User: The target is a NifB/NifX family molybdenum-iron cluster-binding protein from Gudongella oleilytica, possibly a single domain of it: MRIGIPAEVKDINGPVSNNFGRTQYYFIYDDSNENYEFISNDAANSQGGAGVKAAQLVVDSKAEIVITPQLGENAAAVLNAANVQIYKCEDGTLMENIKLLKDGRLTLLSSIHKGYHGH

The starting design is a 66-residue minibinder: QQLSEEEIKKIIKLLKEMLAEAEAEAKKNGGAKRRLRVRMIRRLLARAIALLLEKAEEEEHHHHHQ

Structure prediction before any mutation:
Amino acid sequence: MRIGIPAEVKDINGPVSNNFGRTQYYFIYDDSNENYEFISNDAANSQGGAGVKAAQLVVDSKAEIVITPQLGENAAAVLNAANVQIYKCEDGTLMENIKLLKDGRLTLLSSIHKGYHGH
Amino acid sequence: QQLSEEEIKKIIKLLKEMLAEAEAEAKKNGGAKRRLRVRMIRRLLARAIALLLEKAEEEEHHHHHQ
């Protein structure tokens, strides 16, 4: 299970970034082996489409889950197409949010997802 | 640009049809190979949707600045 989280600093005890599309890094955590990496977000300074480009970057990293405070509709469309599950982060660090996810204490980010049974 | 917005839309429609077939097959027969195929098609679909959204946004941004 690979988990992506927006991060401003390369510190596993650092905070979740509140800007999914323009964050400096994505923290990519592999729960199967507890390995991780920080990938740079080259879309952070884009004139437009940062959310879409960022979502594609996260999909390309093979993340299956995203934890974020919020997410734009276009970024959500890209993540949903790849079947990436999107959870709302809680206050705390990157690793604290990983633990909350593993304990089943995070909730789905419901406010941006139109795919909820609308067909 | 190599692909038009309409060509990208046709690719998305094809990928959605392929995805529906792959998901049905994975549910019916299971197995890691079938689940891998579903994930691969979903990644292709995500890329195609990203291309479509980026193209629409670039055209809107270009017209807005003129």

Where do they meet?

Advisor: The binder's second helix lies across two helical stretches of the target, one bearing Val52, Lys53, Gln56, Val59 and Asp60, the other Asn74, Ala77, Val78, Ala81 and Ala82. Loop residues such as Gly49, Lys62 and Asn83 border the site. All structures and binding outcomes here are computed predictions, untested by experiment. Each mutant is compared with the template, the best design so far.

User: The binder's Arg47 forms a salt bridge with the target's Asp60. What does Arg47Ile do?

Advisor: Predicted affinity decreases, and the mutant cannot be placed reliably on the target. Isoleucine has no charge to pair with Asp60, which probably explains the loss.

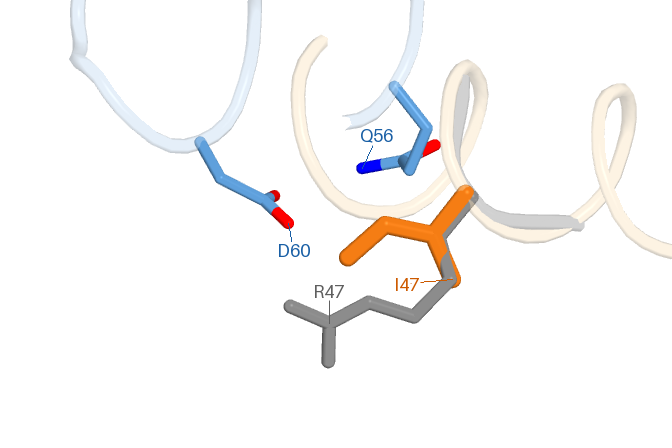
Arg47Ile overlaid on the template's pose, with the old side chain gray, the new one orange and the target's Gln56 and Asp60 blue. Only one of the repeated predictions is pictured each time, with dashes for its possible hydrogen bonds; only those that persist from model to model count as bonds in the text.

User: What about Lys27Arg, in the binder's first helix, where the lysine makes no lasting target contact?

Advisor: Predicted affinity increases greatly, and this becomes the template. Arg27 also stays off the target. Elsewhere, the binder's Arg43 now meets Lys62 and Arg47 meets Gln56, while Arg42 loses a hydrogen bond to the Ala81 backbone. The effect seems indirect, and these shifts do not readily explain its size.

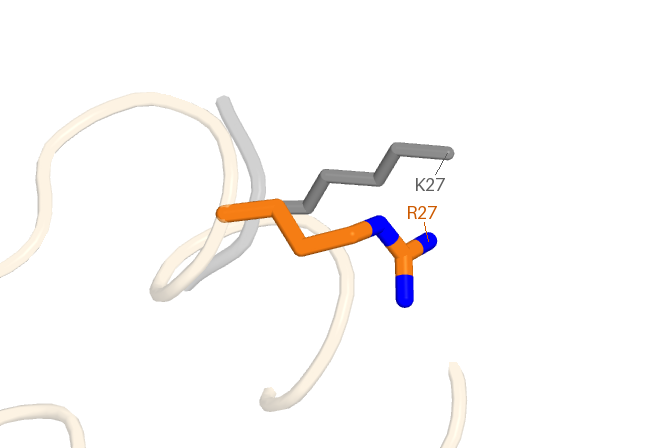
Lys27Arg, with no target residue near enough to draw.

User: How does Arg42Ser+Arg47Tyr+His61Tyr fare? Arg42 rests against the target's Ala82 and Asn83, Arg47 touches Gln56 and pairs with Asp60, and His61 has no stable partner.

Advisor: It scores below the template. Ser42 still touches Ala82 and hydrogen-bonds to Asn83, Tyr47 keeps only Gln56, and Tyr61 stays free. The missing salt bridge is a plausible cause, though three simultaneous mutations leave that open.

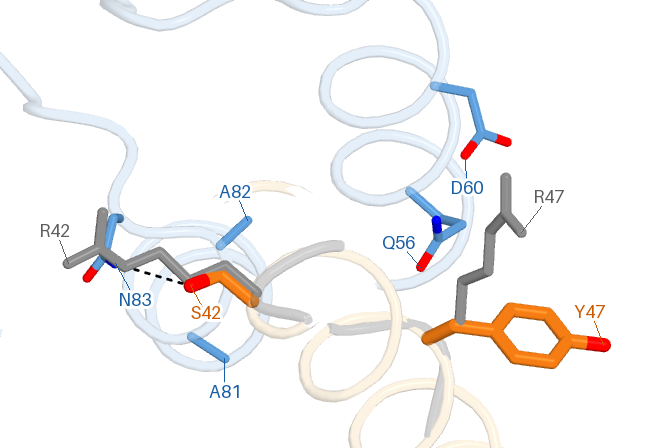
Arg42Ser and Arg47Tyr beside the target's Gln56, Asp60, Ala82 and Asn83.

User: And Arg42Tyr alone, replacing the arginine that lies on Ala82 and Asn83?

Advisor: Predicted affinity decreases sharply, and no dependable pose emerges. A rigid ring may fit this edge less easily than a flexible arginine, at least in this template.

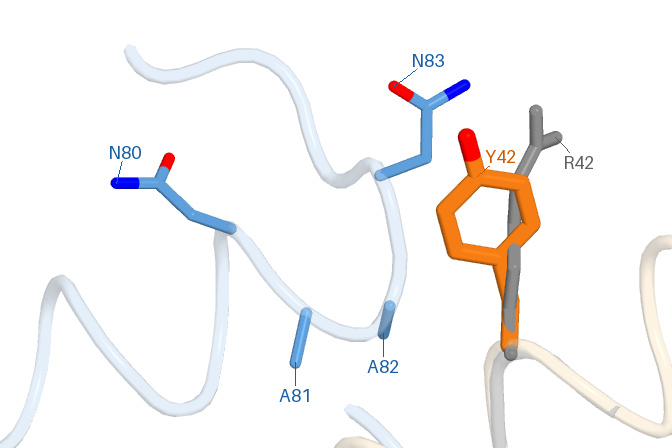
Arg42Tyr superimposed on the template's pose, near the target's Ala81, Ala82 and Asn83.

User: The binder's Ala46 nestles against the target's Ala81 and Ala82. What happens with Ala46Gly?

Advisor: The mutant scores far below the template, and its placement is uncertain. Glycine removes a methyl group from a close nonpolar fit and tends to loosen helices, and either could be responsible.

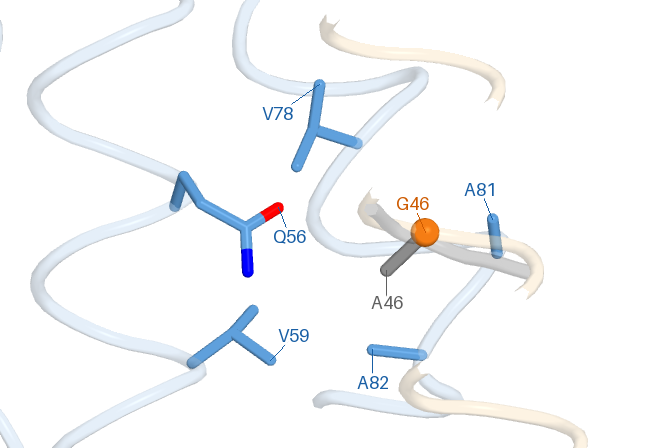
Ala46Gly among the target's Val59, Val78, Ala81 and Ala82.

User: Take Arg43Tyr+Leu53Met+Glu54Lys. Arg43 touches the target's Val59 and Lys62, Leu53 touches Val52 and Asn74, and Glu54 touches Val52.

Advisor: There is a large decrease in predicted affinity, with no trustworthy pose. Lys54 might be repelled by the target's nearby Lys53, but its effect cannot be separated from the other two.

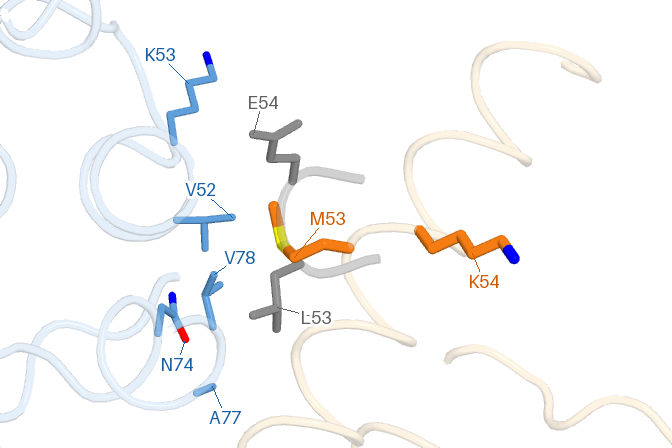
Leu53Met and Glu54Lys near the target's Val52, Lys53 and Asn74.

User: What does Arg47Leu do, given that the arginine contacts Gln56 and pairs with Asp60?

Advisor: It scores well below the template and finds no convincing position on the target. Like isoleucine, leucine is nonpolar, so both single mutations suggest that Asp60 needs its positive partner.

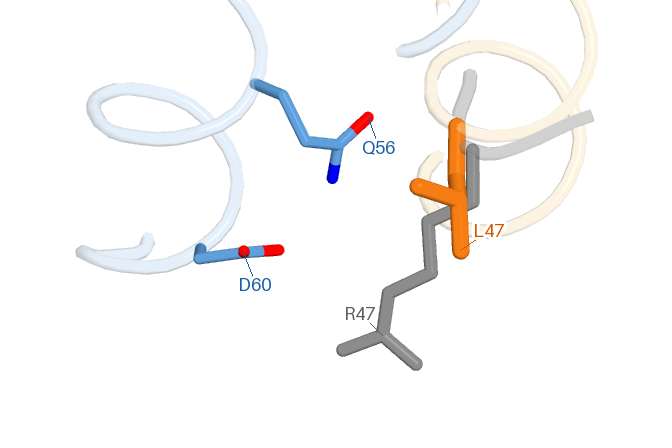
Arg47Leu laid over the template's pose, by the target's Gln56 and Asp60.

User: The binder's Glu54 leans on the target's Val52. How about Glu54Leu?

Advisor: Predicted affinity increases, and the mutation joins Lys27Arg in the template. Leu54 covers Gly49, Val52 and Lys53, although Arg47 loses touch with Gln56. This patch probably suits a hydrophobic side chain, since glycine, valine and the stem of a lysine offer largely nonpolar surface.

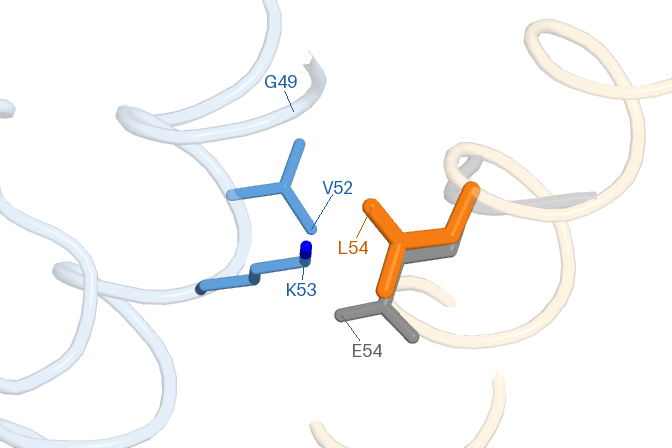
Glu54Leu with the target's Gly49, Val52 and Lys53.

User: Its neighbor Leu53 sits on the target's Val52 and Asn74. What comes of Leu53His?

Advisor: This one scores below the template. His53 keeps both partners, and elsewhere Arg42 bonds to the Ala81 backbone, Arg47 reaches Gln56 and Ile49 meets Ala77. Added contacts thus need not help, and the polar ring may simply match Val52 less well than leucine does.

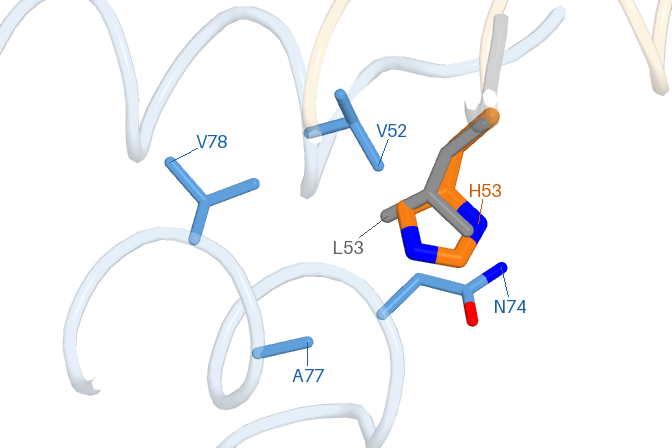
Leu53His near the target's Val52, Asn74, Ala77 and Val78.

User: Consider Leu45Met+Ile49Pro+Glu57Lys. Leu45 lies against the target's Ala81, Ile49 grazes Val78 and Ala81, and Glu57 hydrogen-bonds to the Gly49 backbone.

Advisor: Predicted affinity decreases steeply, leaving no reliable pose. Proline could kink the binding helix, and lysine cannot accept a hydrogen bond as glutamate does. Which mutation matters most is unresolved.

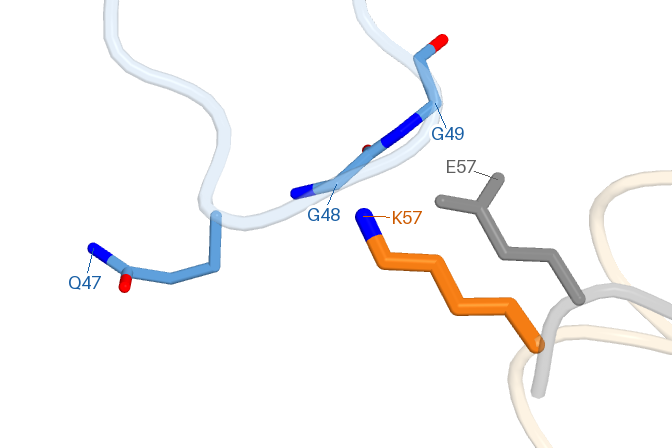
Glu57Lys mapped onto the template's pose, beside the target's Gln47, Gly48 and Gly49.

User: What about Arg43Trp, where the arginine runs along the target's Val59 and Lys62?

Advisor: Predicted affinity is essentially unchanged, so the template stays. Trp43 trades those contacts for a hydrogen bond to Asp60. Arg42 also bonds to the Ala81 backbone and Ile49 meets Ala77, while Ala46 loses a contact with Val78. Gains and losses may roughly cancel.

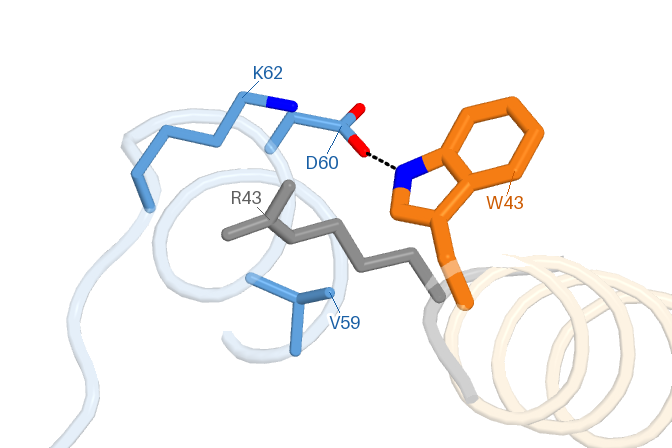
Arg43Trp with the target's Val59, Asp60 and Lys62.

User: How does Arg42Leu+Ala50Met+Leu54Phe compare? Arg42 contacts the target's Ala82 and Asn83, Ala50 contacts Val78, and Leu54 covers Gly49, Val52 and Lys53.

Advisor: It scores far below the template, with no credible docking position. Larger side chains at 50 and 54 might hold the helix away from the target, but none of these substitutions is tested alone.

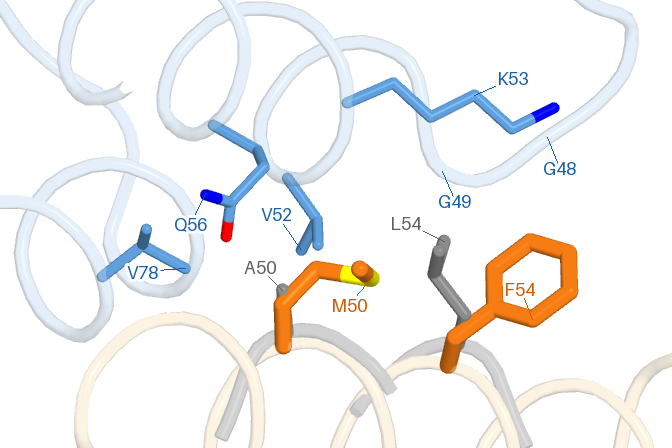
Ala50Met and Leu54Phe near the target's Gly49, Val52, Lys53 and Val78.

User: And Ala46Ser+Arg47Lys+Leu54Met? Ala46 touches the target's Val78, Ala81 and Ala82, Arg47 pairs with Asp60, and Leu54 spans Gly49, Val52 and Lys53.

Advisor: Predicted affinity decreases substantially. Lys47 keeps the salt bridge, Met54 keeps leucine's partners, and Arg42 gains the Ala81 backbone bond. However, Ser46 and Ala50 both lose Val78, and Arg43 leaves Val59 and Lys62. A polar hydroxyl at 46 may unsettle the close packing, though the blame could be shared. Keeping the salt bridge is evidently not enough.

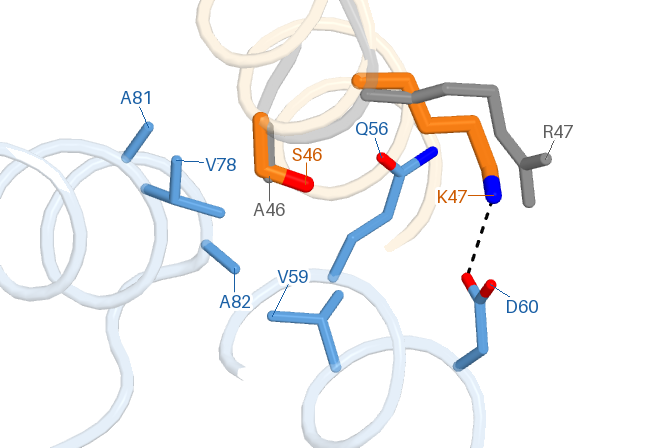
Ala46Ser and Arg47Lys by the target's Asp60, Val78, Ala81 and Ala82.

User: Lys16, in the binder's first helix, has no persistent target contact. What does Lys16Leu do?

Advisor: The mutant scores level with the template and is not kept. Leu16 finds no lasting partner either, which fits a position outside the interface. Arg42 gains the Ala81 backbone bond without apparent benefit.

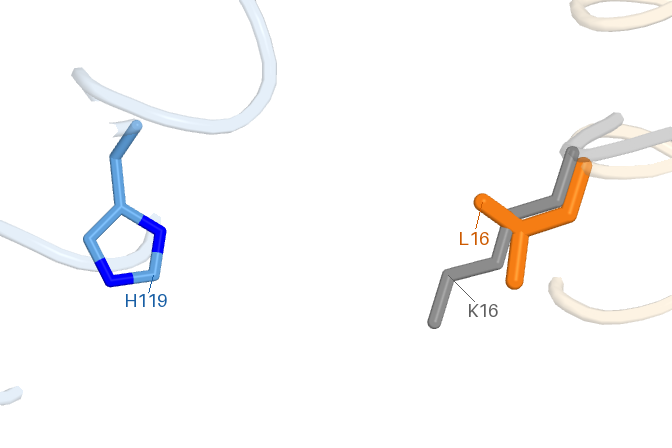
Lys16Leu with the target's His119.

User: What happens with Arg42Glu+Arg47Glu+Leu53Ile? Arg42 lies on the target's Ala82 and Asn83, Arg47 pairs with Asp60, and Leu53 meets Val52 and Asn74.

Advisor: The result is a large decrease in predicted affinity. Glu42 and Ile53 retain the old partners, but Glu47 only brushes Gln56, and Arg43 loses Lys62. Swapping the salt bridge for a like charge near Asp60 is a likely contributor, although it is not isolated here.

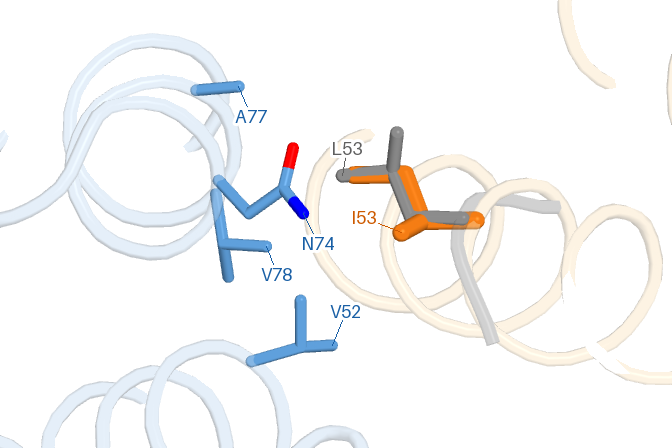
Leu53Ile near the target's Val52, Asn74, Ala77 and Val78.

User: How about Lys16Glu+Met18Lys+Arg42Tyr? Neither Lys16 nor Met18 regularly touches the target, while Arg42 contacts Ala82 and Asn83.

Advisor: Predicted affinity holds about steady, and the template is retained. Glu16 and Lys18 stay off the target, and Tyr42 keeps arginine's partners. Ile49 settles on Ala81 while Ala46 loses Val78. Tyrosine's earlier cost therefore seems to depend on context, perhaps on Leu54 or the first-helix mutations. The contacts do not say which.

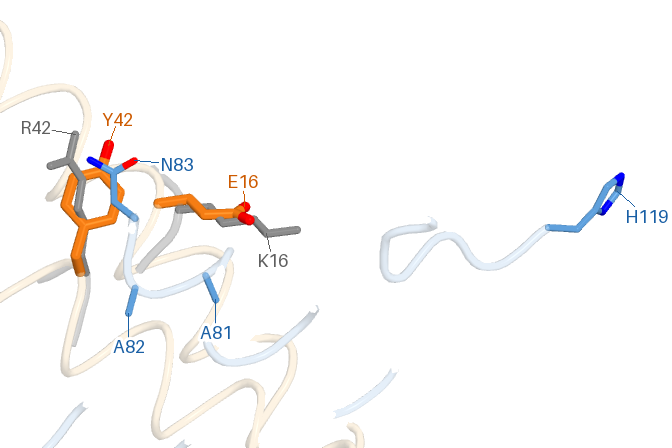
Arg42Tyr and Lys16Glu with the target's Ala81, Ala82, Asn83 and His119.

User: What does Met40Glu+Leu45Arg+Ile49Val do? Met40 has no consistent target contact, Leu45 rests on Ala81, and Ile49 just skims Val78 and Ala81.

Advisor: It scores above the template and replaces it. Arg45 still lies on Ala81 and adds hydrogen bonds to that residue's backbone and to Asn83. Val49 fits against Ala77, Val78 and Ala81, Ala46 reaches Val59, and Glu40 stays free. New polar bonds and a closer fit by the smaller valine could both help, but no mutation can be credited individually.

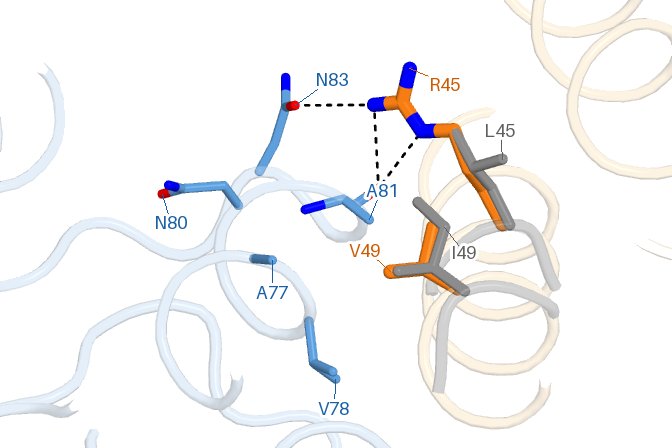
Leu45Arg and Ile49Val against the target's Ala77, Val78, Ala81 and Asn83.

User: Which design is best overall?

Advisor: The one carrying Lys27Arg+Met40Glu+Leu45Arg+Ile49Val+Glu54Leu, which scores far above the start and has a confidently predicted interface: QQLSEEEIKKIIKLLKEMLAEAEAEARKNGGAKRRLRVREIRRLRARAVALLLLKAEEEEHHHHHQ

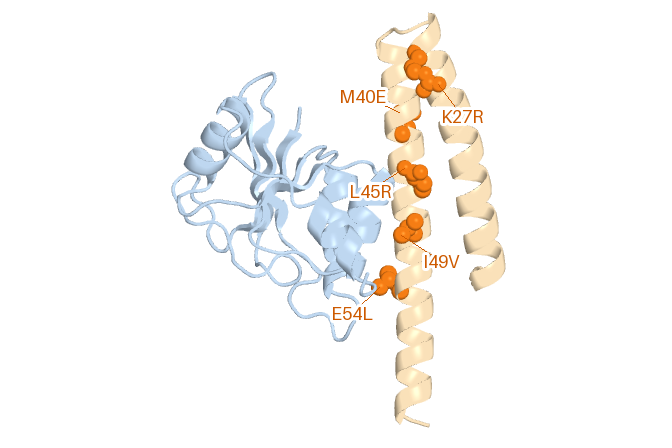
The final complex, with the target pale blue, the binder pale orange and side chains that differ from the start as orange spheres.

User: So what does this target want from a binder?

Advisor: The predictions favor a helix with small nonpolar side chains at its center: Ala46, Val49 and Ala50, which together cover the target's Ala77, Val78, Ala81 and Ala82. Further along, they favor leucines at 53 and 54 over the target's Val52, and arginine at 47 to pair with Asp60.

At the edges, the best design uses Arg45 to hydrogen-bond with Ala81 and Asn83, and Glu57 to reach the Gly49 backbone, though neither is tested alone. Position 43 accepts tryptophan as well as arginine, while 42 accepts tyrosine only in some contexts. Arg27 is favored despite lying outside the interface.

The predictions argue against nonpolar residues at 47, glycine at 46 and histidine at 53. Combined mutants also warn, less firmly, against a negative charge at 47, serine at 46, proline at 49 and extra bulk at 50 and 54.